The starting design is a 108-residue helical minibinder that finds no reliable position on its target, 7-carboxy-7-deazaguanine synthase (QueE) from Hyperthermus butylicus. All structures and effects here come from computational prediction, and none has been confirmed by experiment.

Target: MSRSARRKTSALNTVLRVVEVFASIQGEGPFTGTYSVFVRLAGCNLRCPFCDTRYAWSLEAGKPLGVEELVEEIARYEPSLVVITGGEPLLQRHPLNSLVEGLESLGLRVQLETNGILPAPARDEQLWRVYHVVSPKDVPVRVPGAKLHPSWVDYARATGRAWFKFLVANEQHVREVAEYVAKLGIPRSRVYIMPLTPEKLDMKELLELHSRIASLAVKWRLNFSPRLHLLVQLP

Starting design: GSLEELFEEFLEITYEMLLHIYKAMEAAKRGDEETAKKHIEEALKLSEKLLEIARKAGSPELEKLARHLHETIKEMKEAFEKGDFERAIELMWEIIETVFEIIDIIES

The predicted pose of the binder on its target:
């Protein structure tokens, strides 16, 4: 292969469509409070009515970035955690595995956020070794086309590197989550309930919703996830 | 159009096809055979279009993958119609892996 053709082929194998890269605090799930760099990938296989990041739904929303260039940009922030999110990051699975390889070679800790529709990592993927927060959208919020792939439960059991996070608004939703995870065999220690924040809430309303859902988490013996970045007004 | 335009169209159709595959599985699980069959038929039509685009792009590697994808979706349709859900799931996994190979070739 000519040098030019080899470089073009490499770019096709090592390019991600990226909406934004920024530093902030991980506000949700088991790593809440961690200084993080967020990498938001373009494209989503859902159109959730409550989505906070609708601007990431289209692949056209992302700019093509080389994986090596992206690794260098992320490293300059000196993050404690790299959060890969989107849209749905697993739509770009192959170059995502290359990104993970690059980040791990620098000793950076990686967490993926996914809606769980696409399958969990295989043992020979770089993604096998990173942390995953899986947010199913079929219960209780019932987004059309959202179905948790069963491999995520197997992956969580085999590796201990996946947690399941559910948006809830009230106790009926929490009951539905409890029934859902029991049916799937997901242990409570791996389950987070998180406030489903409707459109505009003021700070008082946001705190009241957090308090209510946290109380329900205690009552139902589930983990509670805040939306900490909203409470402290970070991106 | 241009080779870049062909690759972009290929990716867009690939993602649309994948969404139909997921919607067919969801409909099947709730017992909605009519909706499942409709989505499988749409996925099959899109896979034929992928093969046409691969040929226009002059990419033997994409053509091989697009042909494999089309054949696998046909097998999935047949397994689904027979009620062989275990086989259909196996073929769904193969479809997904083929889609990711295609994405790897084009986007990486």
């Amino acid at each position: 292969m000519s040098r030019s053709a080899r470089r073009k082929t490499s770019a096709l194998n090592t390019v991600l469509r990226v909406v934004e890269v920024f530093a902030s605090i991980q506000g949700e799930g088991p790593f809440t409070g961690t200084y993080s760099v967020f990498v938001r990938l373009a494209g989503c296989n859902l159109r959730c009515p409550f989505c906070d990041t609708r601007y990431a739904w289209s692949l056209e929303a992302g700019k093509p970035l080389g994986v090596e260039e992206l690794v260098e940009e992320i490293a300059r922030y000196e993050p404690s955690l790299v959060v890969i999110t989107g849209g749905e990051p697993l739509l770009q699975r192959h170059p995502l595995n290359s990104l993970v390889e690059g980040l791990e070679s620098l000793g950076l800790r990686v967490q993926l956020e996914t809606n769980g529709i696409l399958p969990a990592p295989a043992r020979d993927e770089q993604l096998w070794r990173v942390y995953h927060v899986v947010s199913p959208k079929d219960v209780p919020v019932r987004v059309p086309g959202a179905k948790l792939h069963p491999s995520w439960v197997d992956y969580a059991r085999a590796t201990g590197r996946a947690w399941f996070k559910f948006l809830v608004a009230n106790e009926q939703h929490v009951r539905e989550v409890a029934e859902y995870v029991a049916k799937l065999g997901i242990p409570r220690s791996r389950v987070y309930i998180m406030p489903l924040t409707p459109e505009k809430l003021d700070m008082k309303e946001l705190l009241e919703l957090h308090s209510r859902i946290a109380s329900l988490a205690v009552k139902w013996r589930l983990n509670f996830s805040p939306r900490l970045h909203l409470l402290v007004q970070l991106p | 159009g241009s080779l870049e335009e062909l690759f972009e169209e290929f990716l867009e159709i690939t993602y649309e096809m994948l969404l139909h595959i997921y919607k067919a599985m969801e409909a099947a699980k709730r017992g909605d055979e009519e909706t499942a069959k409709k989505h499988i038929e749409e996925a099959l039509k899109l896979s034929e279009k992928l093969l046409e685009i691969a040929r226009k792009a002059g990419s033997p590697e994409l053509e091989k993958l697009a042909r494999h994808l089309h054949e696998t979706i046909k097998e999935m349709k047949e397994a689904f119609e027979k009620g062989d859900f275990e086989r259909a799931i196996e073929l769904m996994w193969e479809i997904i892996e083929t889609v990711f190979e295609i994405i790897d070739i084009i986007e990486s």

Each mutant is built from and compared with the template, the best design so far. All mutations are in the binder.

## Mutant 1: L19E, E97Y

L19E puts a charge on helix 1, and E97Y puts an aromatic ring on helix 4. Without a reliable starting pose, neither old residue has assignable contacts. Predicted binding stays just as poor, and the starting design remains the template.

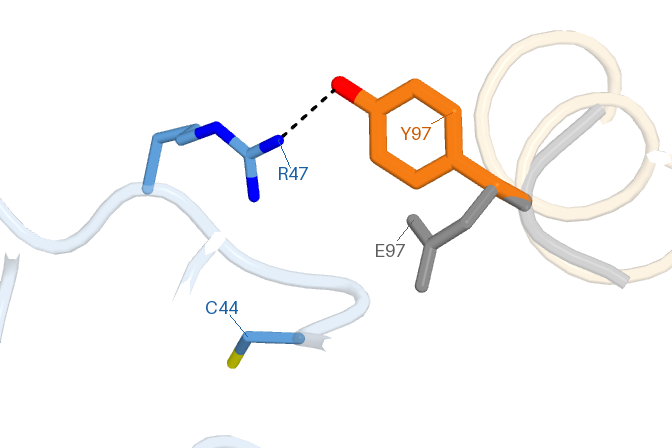
E97Y near target C44 and R47, with the old binder overlaid on the new pose (old side chain gray, new orange, target residues blue). Only one of the repeated predictions is pictured each time, with dashes for its possible hydrogen bonds; some don't hold up in repeat predictions, and the text doesn't count them.

## Mutant 2: L19E, D104W

L19E now accompanies D104W, which replaces a small helix 4 acid, also without assignable contacts, with a bulky ring. The pair leaves predicted binding equally poor and is dropped. There is no dependable interface to interpret.

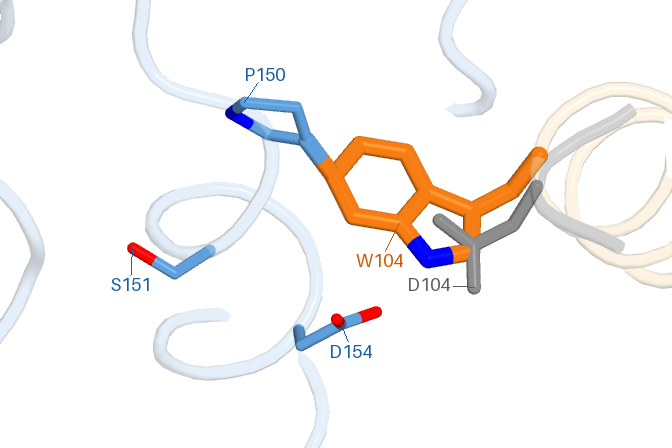
D104W near target P150, S151 and D154, with the old binder overlaid on the new pose.

## Mutant 3: E107Y

E107Y replaces a glutamate at the end of helix 4 that has no defined partner. This single mutation is predicted to boost binding greatly, and the mutant becomes the template.

The binder now docks through helices 1 and 4, with Y107 against R47 in a target loop. A tyrosine ring offers a broad surface for an arginine to lie along, which probably helps anchor the pose.

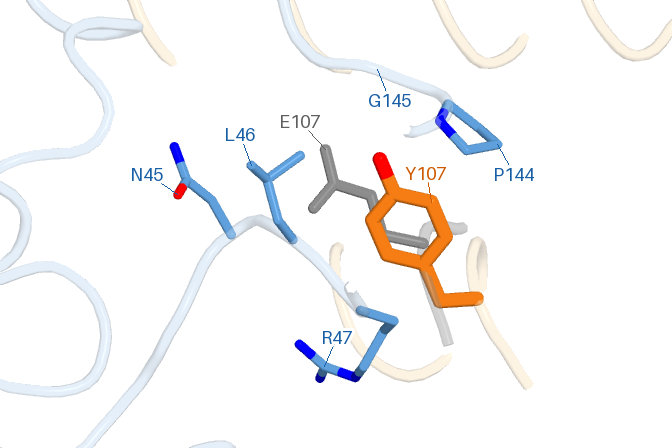
E107Y near target L46, R47 and P144, with the old binder overlaid on the new pose.

## Mutant 4: L19E, F100W, Y107E

L19E charges a leucine that touches target R93 and P119. F100W enlarges a ring nestled against target G43, C44, L59 and L91, and Y107E removes the ring on target R47. Together they are predicted to diminish binding sharply, so the template stays.

The binder no longer docks reliably. Y107E alone would restore the starting sequence and could explain the whole loss, leaving the other two mutations hard to judge.

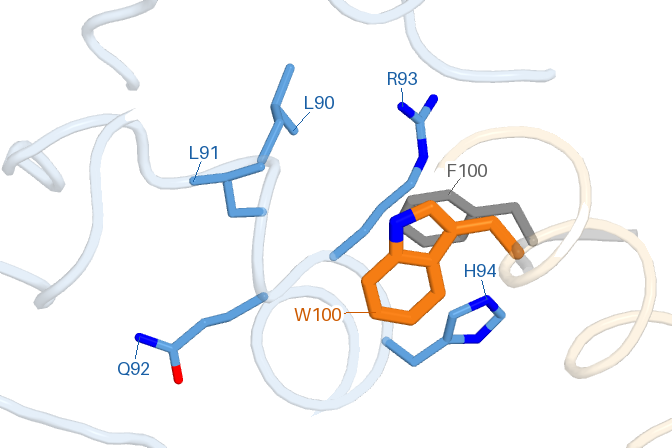
F100W near target L91, Q92 and R93, with the old binder overlaid on the new pose.

## Mutant 5: L19E, W93F, Y107E

Alongside L19E and Y107E, W93F shrinks a helix 4 ring that rests on target R17 and Q92. This set is also predicted to diminish binding greatly and is discarded. No dependable pose remains, plausibly because Y107 is gone, and the effect of W93F cannot be separated.

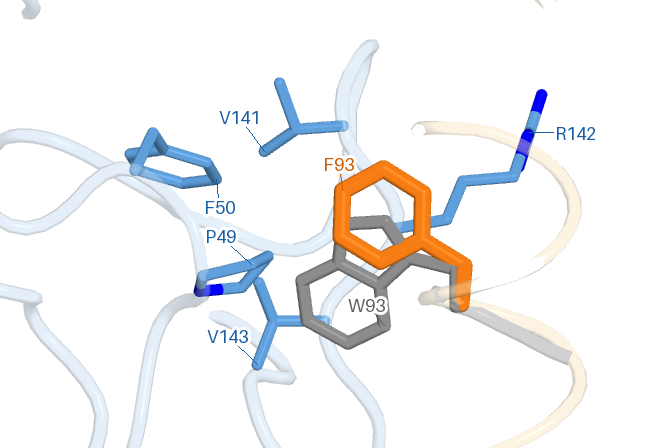
W93F near target P49, F50 and R142, with the old binder overlaid on the new pose.

## Mutant 6: L19E, E26L, Y107E

Here L19E and Y107E come with E26L, which replaces a helix 1 glutamate hydrogen-bonded to target H94. The combination is predicted to diminish binding steeply, and the template is retained.

The binder docks in a shifted pose. E19 touches target P119 but no longer R93, L26 meets target D124 and E125, and binder E12 loses its salt bridge to target K147. E107 still lies against target R47, suggesting that an opposite charge there is no substitute for the ring.

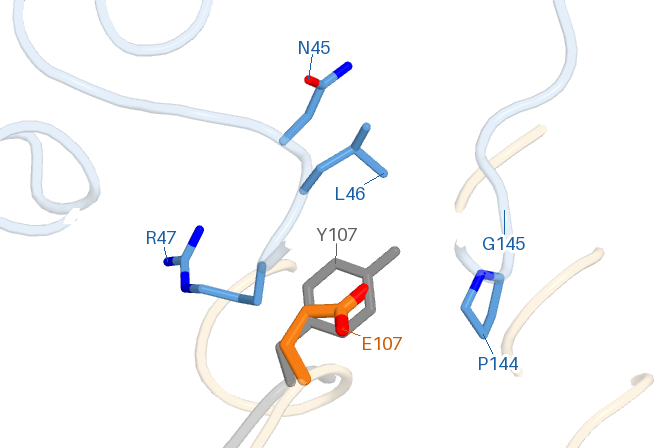
Y107E with target N45, L46, R47 and P144.

## Mutant 7: L19Y, K23R

On helix 1, L19Y enlarges the leucine touching target R93 and P119, while K23R replaces a lysine with no consistent partner. The pair is predicted to boost binding, and both mutations join Y107 in the template.

Y19 keeps the leucine's partners, and R23 forms a salt bridge with target D124. Arginine's longer reach and broad charged tip may suit that aspartate, although the gain cannot be assigned to either mutation alone.

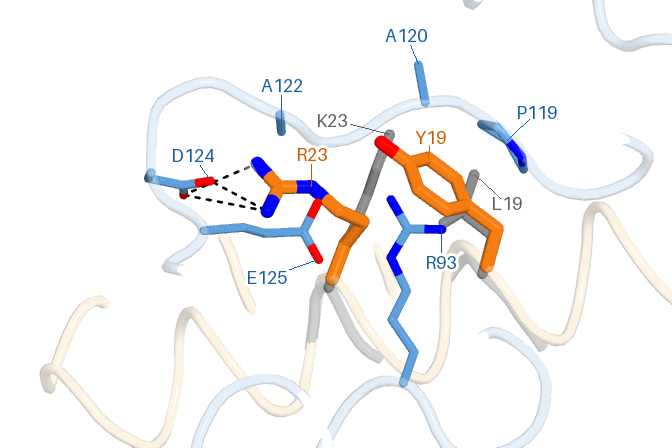
L19Y and K23R with target R93, P119 and D124.

## Mutant 8: Y19W, R23K, Y107E

Y19W widens the ring on target R93 and P119, and R23K changes the partner of target D124. Y107E replaces a tyrosine that now both contacts target R47 and hydrogen-bonds to the backbone of target P144. The three are predicted to diminish binding severely, and none is kept. Reliable docking disappears, so tryptophan apparently cannot offset the two reversions.

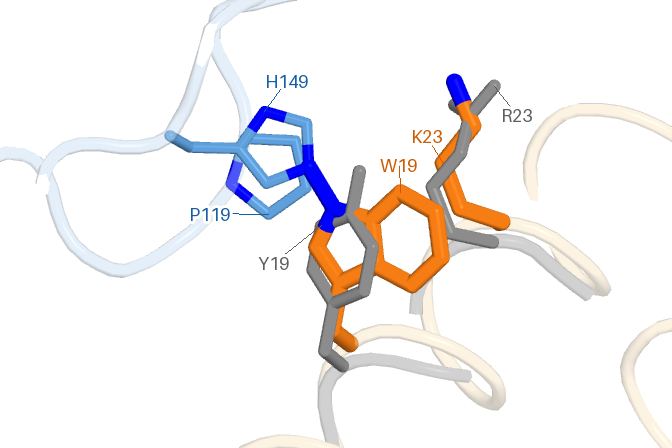
Y19W and R23K near target P119 and H149, with the old binder overlaid on the new pose.

## Mutant 9: R23K, Y107E

R23K and Y107E revert the residues that engage target D124, R47 and P144, leaving Y19 as the only difference from the start. Reverting both is predicted to diminish binding greatly, and the template stands. With no settled pose here, Y19 alone seems unable to hold the binder in place.

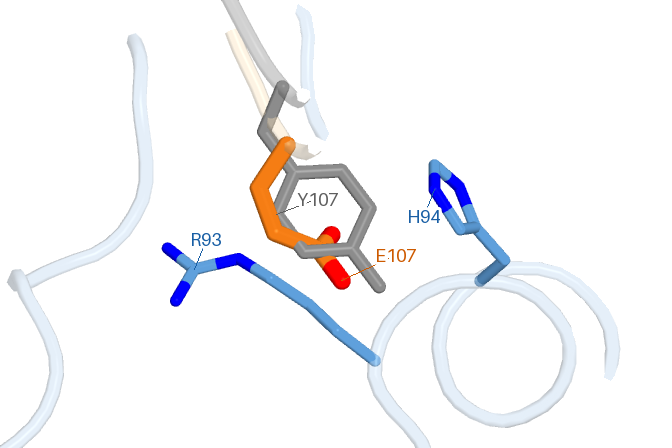
Y107E near target R93 and H94, with the old binder overlaid on the new pose.

## Mutant 10: Y19F, R23K, Y107E

Y19F removes the hydroxyl from the ring on target R93 and P119, again with R23K and Y107E. This mutant is set aside, as it too is predicted to diminish binding by a wide margin. Docking is again uncertain, suggesting that none of the three rings tried at position 19 makes up for losing R23 and Y107.

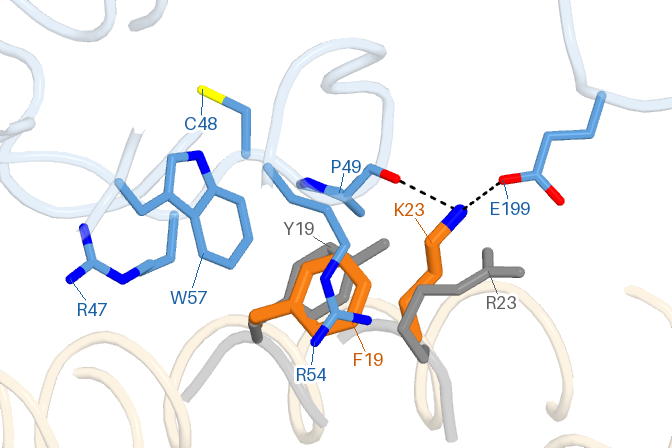
Y19F and R23K near target R47, R54 and W57, with the old binder overlaid on the new pose.

## Mutant 11: E101R

E101R reverses the charge of a helix 4 residue that has no lasting target contact. Predicted binding is essentially unchanged, and the template stays.

R101 also finds no steady partner, which may explain the neutral result. Elsewhere, binder Y15 gains a hydrogen bond to the backbone of target N45, while binder Y22 and E26 lose contact with target L91 and N97, respectively.

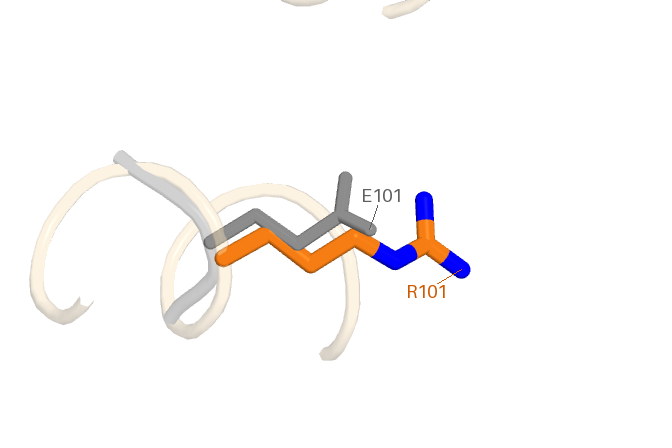
E101R, with no target residue close enough to draw.

## Mutant 12: F100L, E101R

E101R returns with F100L, which trims the helix 4 side chain lying against target G43, C44, L59 and L91. The two are predicted to boost binding slightly, and both enter the template.

L100 touches only target L59. Binder Y15 gains hydrogen bonds to the backbone and side chain of target N45, and target H94 trades contact with binder Y22 for K29. Since E101R alone is neutral, the small gain probably comes from F100L or the pairing, perhaps by letting the helices settle differently.

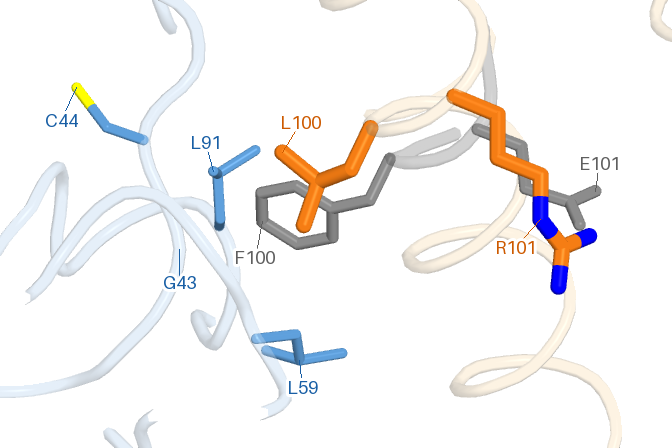
F100L and E101R with target G43, C44, L59 and L91.

## Mutant 13: I89N

I89N puts a polar amide in place of a helix 4 isoleucine with no regular target partner. Predicted binding holds level, and the mutation is not carried forward. N89 only grazes target H94, so it is probably too peripheral to matter much.

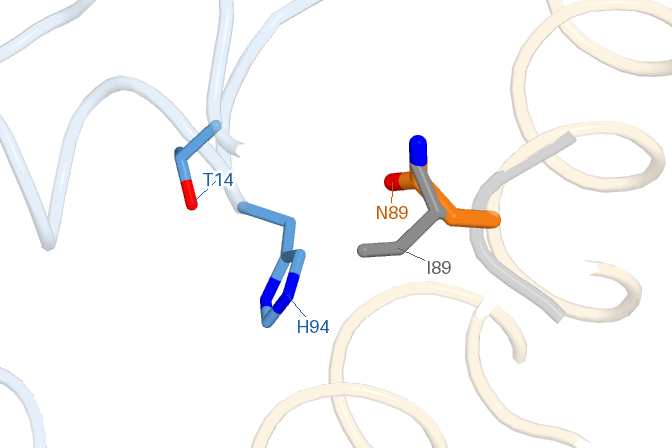
I89N with target T14 and H94.

## Mutant 14: K29Q

K29Q removes the charge from a helix 1 residue that leans on target H94 and hydrogen-bonds to target S98. Little change in binding is predicted, and the template keeps K29.

Q29 retains the contact with target H94, touches target T9 and makes a backbone hydrogen bond to target R6. These additions may roughly balance the lost bond to target S98.

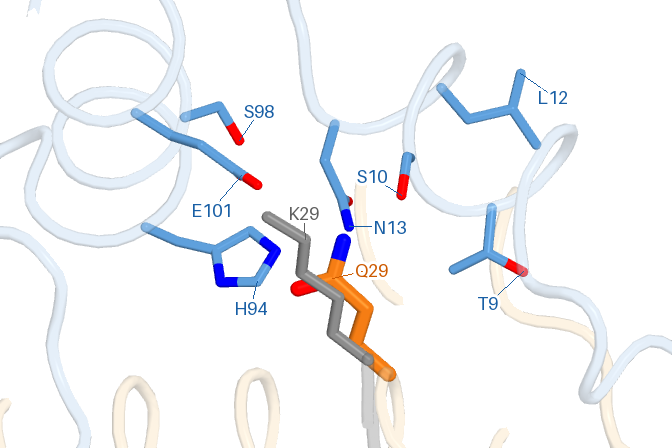
K29Q with target T9, H94 and S98.

## What the predictions favor

The best design is mutant 12. Its mutations, L19Y, K23R, F100L, E101R and E107Y, are together predicted to boost binding greatly over the start, with a confidently modelled interface.

Final design: GSLEELFEEFLEITYEMLYHIYRAMEAAKRGDEETAKKHIEEALKLSEKLLEIARKAGSPELEKLARHLHETIKEMKEAFEKGDFERAIELMWEIIETVLRIIDIIYS

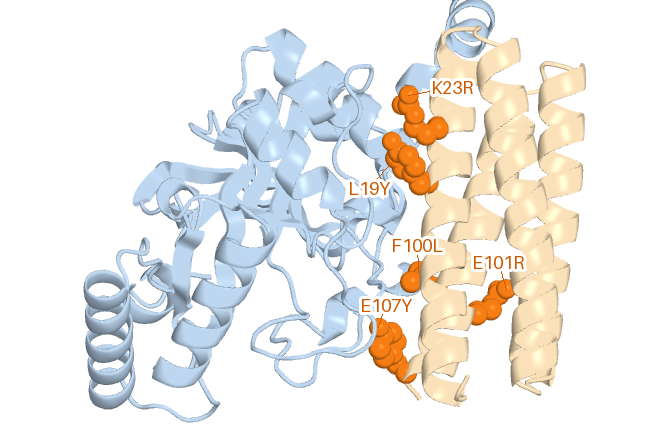
The final complex, with the target pale blue, the binder pale orange and side chains that differ from the start as orange spheres.

Above all, the predictions favor tyrosine at binder position 107, where it lies against target L46, R47 and P144 and hydrogen-bonds to the P144 backbone. Nearby, the binder's acidic D104 pairs with target R47. Helix 4 otherwise presents hydrophobic side chains: M92 to target H94, W93 to target R17, L59 and Q92, L100 to target L59, and I103 to target N45. Position 100 does not appear to need a ring.

On helix 1, the predictions favor Y19 and R23 as a pair, placing a ring on target R93 and P119 and a positive charge at target D124, which binder R30 also engages. Binder Y15 and Y22 combine packing with hydrogen bonds at target N45 and L91, while the binder's polar E26 and K29 bond to target H94 and S98. Most of these supporting contacts are not tested individually, and the single mutations at binder positions 29, 89 and 101 make little predicted difference.

The main thing to avoid is glutamate at binder position 107, since every design carrying it is predicted to bind poorly. L19E, Y19W, Y19F, E26L, W93F, E97Y, F100W and D104W appear only alongside that glutamate. None rescues predicted binding, but their effects in the presence of Y107 remain unknown.